Q: The target is a DUF4303 domain-containing protein from Neisseriaceae.

Target sequence: MPQPDWQYIENIAYQIIVDAVHHIHRQHPRQTVYAAIFHNFYCDNAHLYFPSLSVGTEELLTRVVEKYQSEYGSAESRSELEQSLRWSGADLAEYLFDSGAAGNAAAQSVQAAVCQETDWDDLYDRFRQCFPRACRRATEDLLRAKLVAPDFIAVACDEDEELIAPSLTPEQLQRHFPEFV

Starting minibinder: MNYYVYAKVKLLMIIYLKIQSGSLDEESRKKFIEMLLEEIRDILEDYNINKTINEKMAEELEEMIEELEELLK

Predicted starting complex, target first:
């Protein structure tokens, strides 16, 4: 059985990030994009999906903070909430982007390979590592093109927070997630 | 606020949005709906006993249950 095309999967993930940032600029040209966050999670070896992406803007973050203060009754200060919520992809999901047909087909090809192999953990791990690589490429290109905030990062997140560090340069990790250093 | 429960609610909201997007095949969609219903019910049971989350958040989760149950037929 041929291996899934890991480079193609990484390229799909990269393009999803870039396309999502461009979409936000077209729909909300005055907003400041500071993050793109993949939502990786594992169900089981028979049910893979291509992760969705949230785009974080400073303006969306402000609205989410206000929601926590007014609707959820949080006693935390604005500054504390902003720090807590800044990388919370679920709270930023007003700007959510799905994988599309190409991503769905790619996830199905990996699922087919995983279901046929006794070493499915290795194949799943290779799949999920595509997203940190895509994030590093997209962050570099978007910063160079000056399409995003100077401190912008793209990052892949999973339940165990294992994908954050590989998504980032050491400098970005130290700056935004010092507890992981 | 109980940050463990809160983080779990956030993850469930992302899974819910994935279900709504229509990007999952039928078998995967049903599996995710069943998983989501189980997790949400556990959270609401804990809320009723221990008030572990905000009332507005609990109302949002109850609405999600109703929608997910309708999707299962």
């Amino acid at each position: 059985m041929p291996q899934p095309d890991w480079q193609y999967i990484e390229n799909i993930a990269y393009q999803i990030i870039v396309d999502a940032v461009h979409h936000i600029h077209r729909q909300h040209p005055r907003q400041t994009v500071y993050a793109a966050i993949f939502h990786n999670f594992y169900c089981d070896n028979a049910h893979l999906y291509f992760p969705s992406l949230s785009v974080g803007t400073e303006e969306l973050l402000t609205r989410v903070v206000e929601k926590y203060q007014s609707e959820y009754g949080s006693a935390e200060s604005r500054s504390e909430l902003e720090q807590s919520l800044r990388w919370s992809g679920a709270d930023l999901a007003e700007y959510l982007f799905d994988s599309g047909a190409a991503g769905n087909a790619a996830a199905q090809s990996v699922q087919a390979a995983v279901c046929q192999e006794t070493d499915w953990d290795d194949l799943y791990d290779r799949f999920r590592q595509c997203f940190p690589r895509a994030c590093r490429r997209a962050t570099e290109d978007l910063l160079r093109a000056k399409l995003v905030a100077p401190d912008f990062i793209a990052v892949a997140c999973d339940e165990d927070e294992e994908l954050i560090a590989p998504s980032l340069t050491p400098e970005q990790l130290q700056r935004h997630f010092p507890e992981f250093v | 606020m109980n940050y463990y429960v809160y983080a779990k609610v956030k993850l469930l909201m992302i899974i819910y949005l994935k279900i709504q997007s229509g990007s999952l095949d039928e078998e995967s969609r049903k599996k995710f709906i069943e998983m989501l219903l189980e997790e949400i019910r556990d959270i609401l049971e804990d809320y009723n006993i221990n008030k572990t989350i905000n009332e507005k958040m609990a109302e949002e989760l109850e609405e999600m249950i109703e929608e997910l149950e309708e999707l299962l037929k």

A: All structures and binding effects here are computed predictions, not measurements.

Q: What does K31S do in the binder's second helix?

A: It comes out about level in the prediction, so the start remains the reference. Lys31 forms a salt bridge with target Asp44 and rests against His47. Serine loses the bridge but keeps the His47 contact and adds a hydrogen bond to it, apparently an even trade.

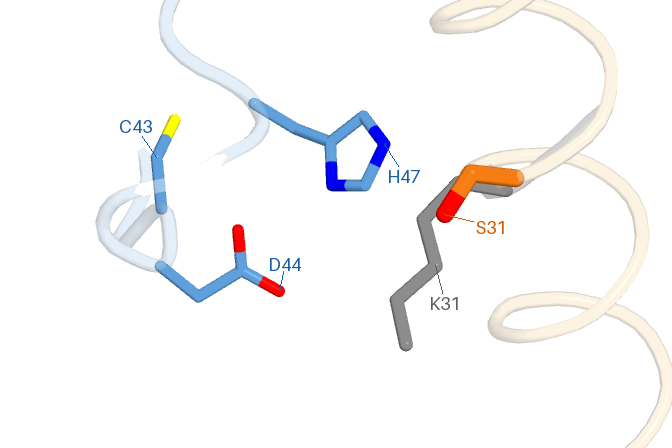
K31S beside target Cys43, Asp44 and His47, with the old side chain gray, the new one orange and target residues blue. Here and below, any dashes link polar atoms that lie close in one sampled model; the description keeps to bonds found in a majority of the models.

Q: And K10N, in the first helix?

A: This mutation is predicted to strengthen binding and becomes the reference. Lys10 hydrogen-bonds to target Ser88, touches Ala90 and pairs with Asp91. Asparagine keeps the Ala90 contact and hydrogen-bonds to Asp91, so a compact polar group may fit better. Elsewhere, binder Tyr6 gains contact with target Tyr72 and binder Ile14 with target Ala93, while binder Leu17 and Asn54 lose contacts.

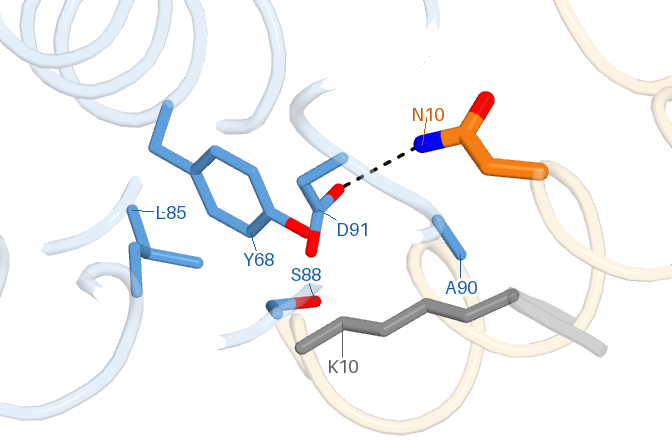
K10N with target Tyr68, Leu85, Ser88, Ala90 and Asp91.

Q: What about N54P, in a binder loop?

A: It comes out far behind in the prediction. Asn54 hydrogen-bonds to the backbone of target Glu71, whereas proline lies against Tyr72, and binder Tyr6 and Ile14 lose their recent gains. Proline cannot donate a hydrogen bond and restricts the backbone, which may strain the loop.

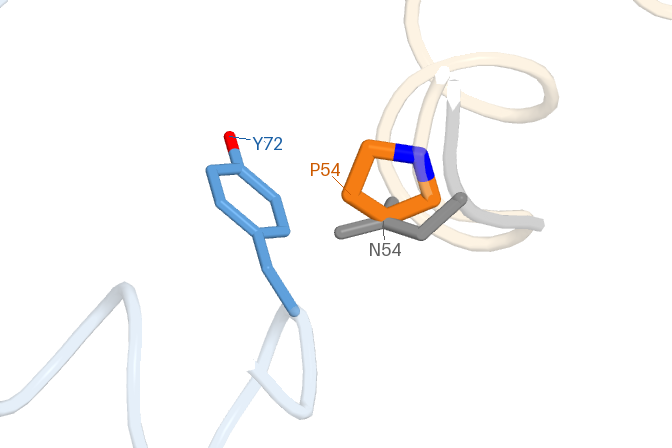
N54P near target Tyr72, with the old binder laid onto the new pose.

Q: How does L11F fare in the first helix?

A: The modelled interface deteriorates sharply. Leu11 sits against target Phe41; phenylalanine touches His39 as well, but binder Ser23 and Leu24 lose their contacts with target Asn104 and Tyr49. The larger ring may disturb how the binder sits.

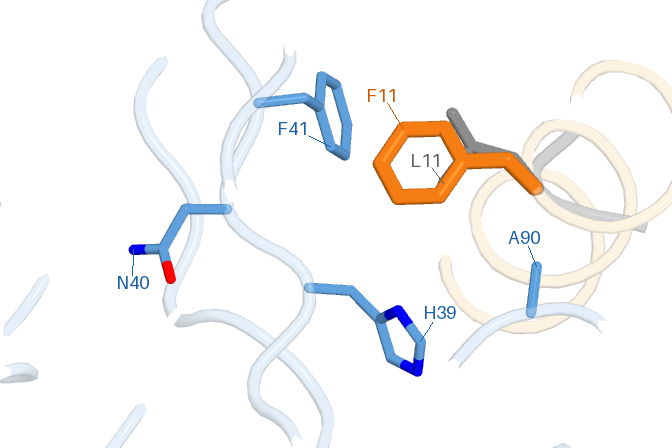
L11F with target His39, Asn40, Phe41 and Ala90.

Q: What happens with K18E, further along that helix?

A: The variant is predicted to bind far more weakly, and its placement becomes uncertain. Lys18 lies along target Tyr49, hydrogen-bonds to Ser99 and the Phe50 backbone, and forms a salt bridge with Asp98. Glutamate presumably cannot reproduce that network, and it would repel Asp98.

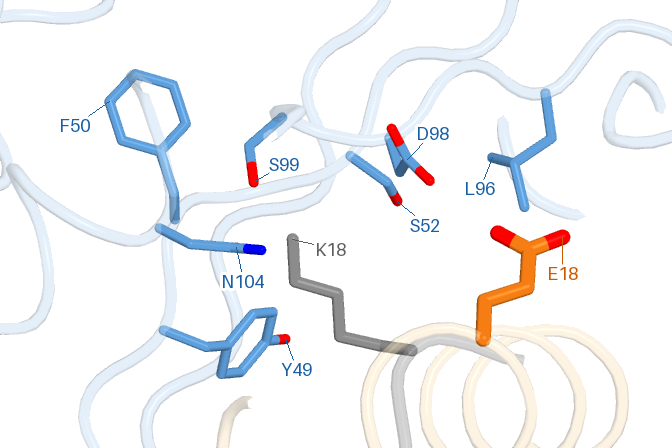
K18E with target Tyr49, Phe50, Ser52, Leu96, Asp98, Ser99 and Asn104.

Q: Does N10L change anything?

A: It is far inferior by the score, with no reliable binding arrangement. Leucine is close to asparagine in size but cannot hydrogen-bond to target Asp91. Both lysine and asparagine engage that acid, which suggests it needs a polar partner.

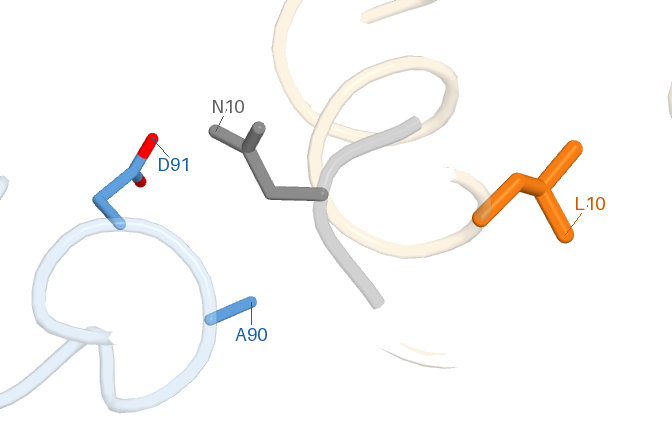
N10L near target Ala90 and Asp91, with the variant laid onto the earlier design's pose.

Q: What comes of K56E, in the third helix?

A: It comes out ahead in the prediction and joins K10N in the reference. Neither lysine nor glutamate holds a lasting contact with the target here, so the contacts do not explain the gain.

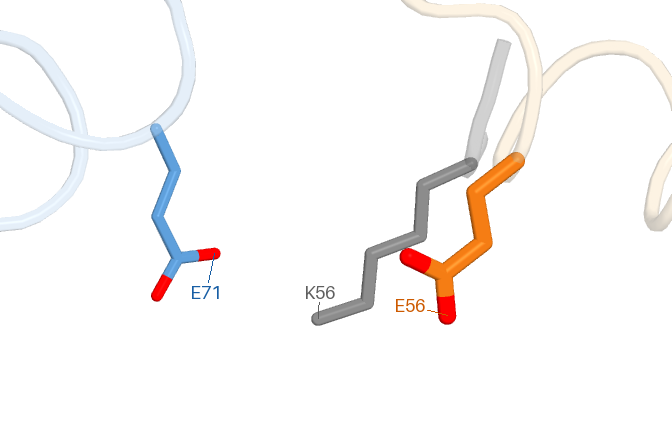
K56E near target Glu71.

Q: And F32E, in the second helix?

A: That is predicted to weaken binding greatly, leaving the binder's position in doubt. Phe32 nestles among target Tyr42, Cys43, His47 and Tyr49. This largely aromatic patch suits a hydrophobic ring, and burying a charge there is probably costly.

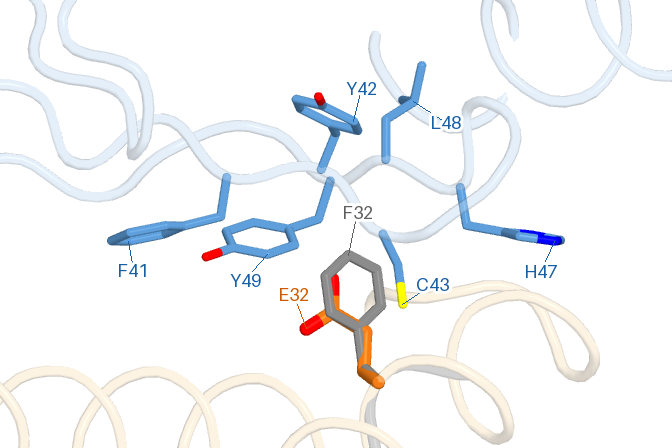
F32E with target Phe41, Tyr42, Cys43, His47, Leu48 and Tyr49, the variant laid onto the earlier design's pose.

Q: What is the effect of I14R, in the first helix?

A: The variant falls far behind in the prediction and finds no convincing placement. Ile14 fits between target His39, on a strand, and Ala90, Ala93 and Leu96. Arginine is likely too long and too polar for this mostly nonpolar spot.

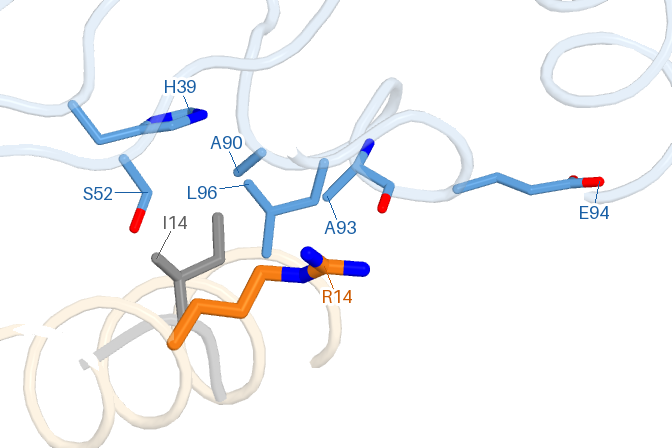
I14R with target His39, Ser52, Ala90, Ala93, Glu94 and Leu96, the variant laid onto the earlier design's pose.

Q: How does N54P do with K56E present?

A: Again it is far inferior by the score. Asn54 only grazes target Glu71 and Tyr72 in this reference, and proline rests on Tyr72. With so little contact to lose, backbone restriction seems the likelier cause.

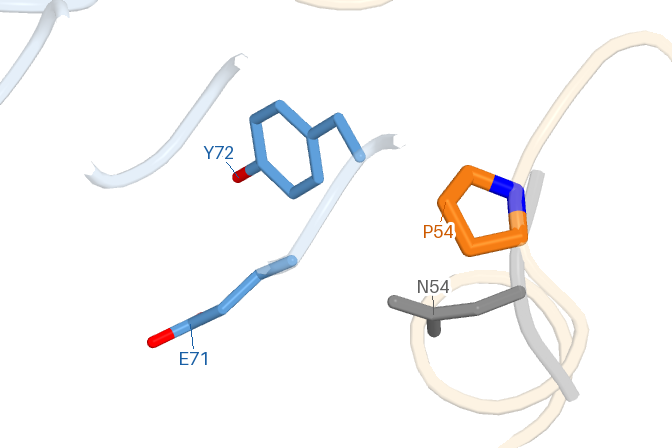
N54P with target Glu71 and Tyr72.

Q: What about K18R?

A: Binding is predicted to be much weaker, and the binder's orientation is unresolved. Arginine keeps the positive charge facing target Asp98, but its tip is broad and flat. Since glutamate also fares badly, the site around target Phe50 and Ser99 seems to need both the charge and the shape of lysine.

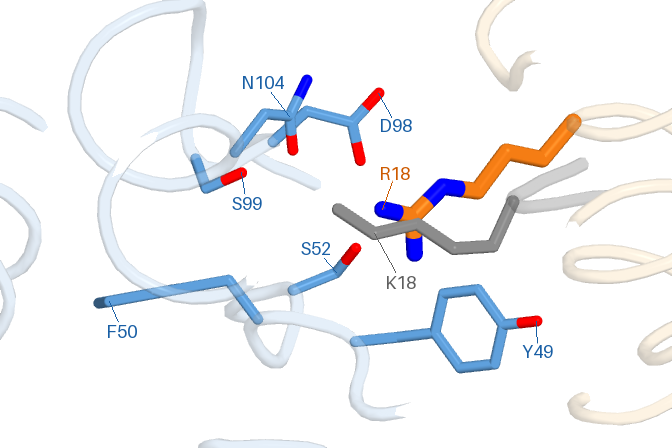
K18R with target Tyr49, Phe50, Ser52, Asp98, Ser99 and Asn104.

Q: What does E39R do in the second helix?

A: The modelled interface improves, and the mutation enters the reference. Binder Glu39 has no stable partner on the target, whereas arginine lies against Phe41 and forms a salt bridge with Glu159. Its length and charge plausibly suit an aromatic ring beside an acid. Binder Met1 also gains contact with target Glu161 and Phe180, and binder Tyr4 with target Leu81.

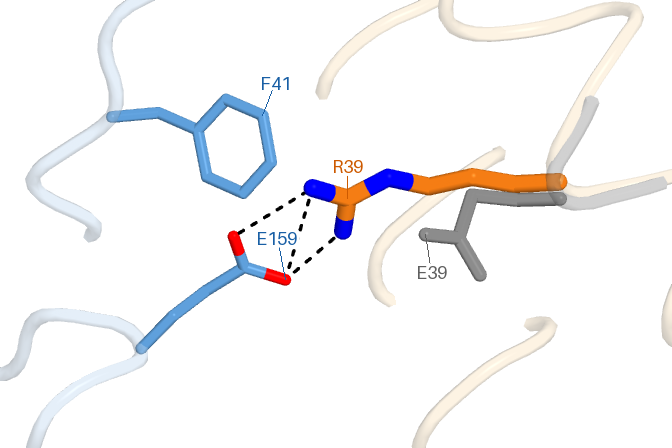
E39R with target Phe41 and Glu159.

Q: And L17Y, in the first helix?

A: It is predicted to bind more weakly. Leu17 just brushes target Leu96, and tyrosine makes no consistent contact, while binder Met1 loses target Phe180. The extra bulk appears to add nothing, though the contacts give no clear cause for the decline.

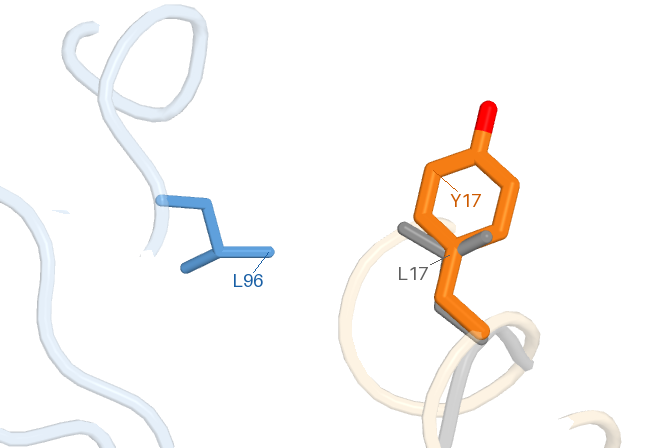
L17Y near target Leu96.

Q: How does Y6H turn out, early in that helix?

A: It lands far behind in the prediction, without a dependable bound position. Tyr6 leans on Tyr68 and Tyr72 of a target helix. Histidine's smaller, more polar ring probably covers that pair poorly.

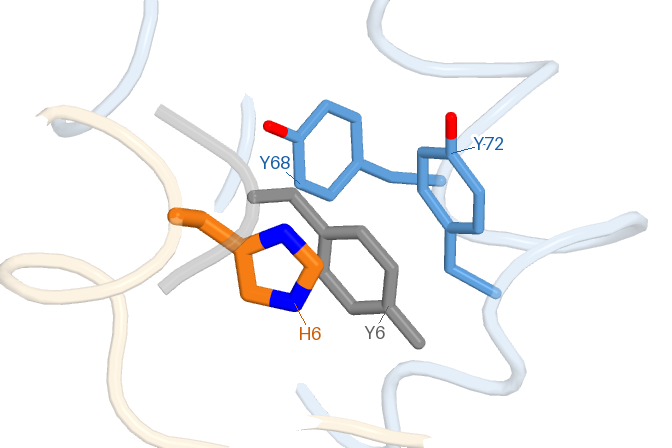
Y6H with target Tyr68 and Tyr72.

Q: What does N54P do with E39R present?

A: The modelled interface once more deteriorates markedly. Asn54's hydrogen bond to the target Glu71 backbone gives way to proline's contact with Tyr72, and the binder shifts. Its Met1 leaves target Glu161 and Phe180 for Glu76, and its Tyr4 loses target Tyr68. This again suggests that the loop accommodates proline poorly.

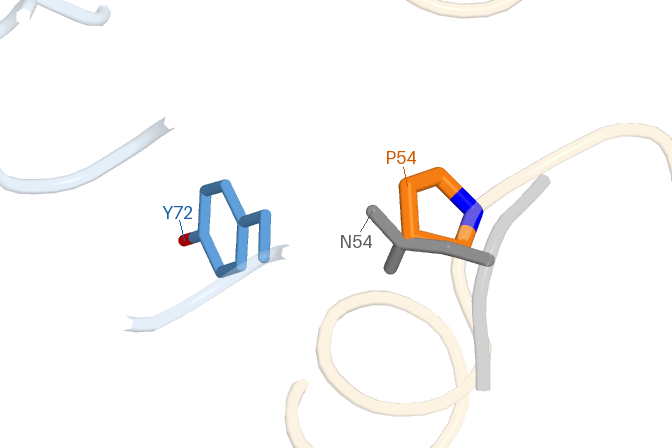
N54P near target Tyr72, with the old binder laid onto the new pose.

Q: Which design is best overall?

A: The one carrying K10N+E39R+K56E. It comes out far ahead of the start in the prediction, and its interface is modelled with confidence.

Final sequence: MNYYVYAKVNLLMIIYLKIQSGSLDEESRKKFIEMLLERIRDILEDYNINKTINEEMAEELEEMIEELEELLK

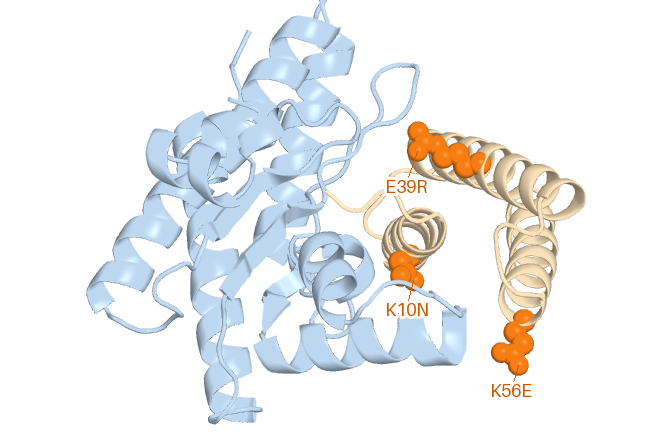
The final complex, with the target pale blue, the binder pale orange and side chains that differ from the start as orange spheres.

Q: What does this target want from a binder?

A: The predictions favor hydrophobic side chains of the right size: binder Tyr6 against target Tyr68 and Tyr72, Leu11 by the target's Phe41, Ile14 between its His39 and Leu96, and Phe32 in the patch around its Cys43 and Tyr49. They also favor a matched partner for each of three target acids: binder Asn10 for Asp91, Lys18 for Asp98 and Arg39 for Glu159. Binder position 31 accepts lysine or serine, and glutamate is preferred to lysine at 56 for unclear reasons.

They disfavor arginine at binder position 14, glutamate at 32, leucine at 10, histidine at 6, larger aromatic rings at 11 and 17, proline at 54, and replacing Lys18, even with arginine.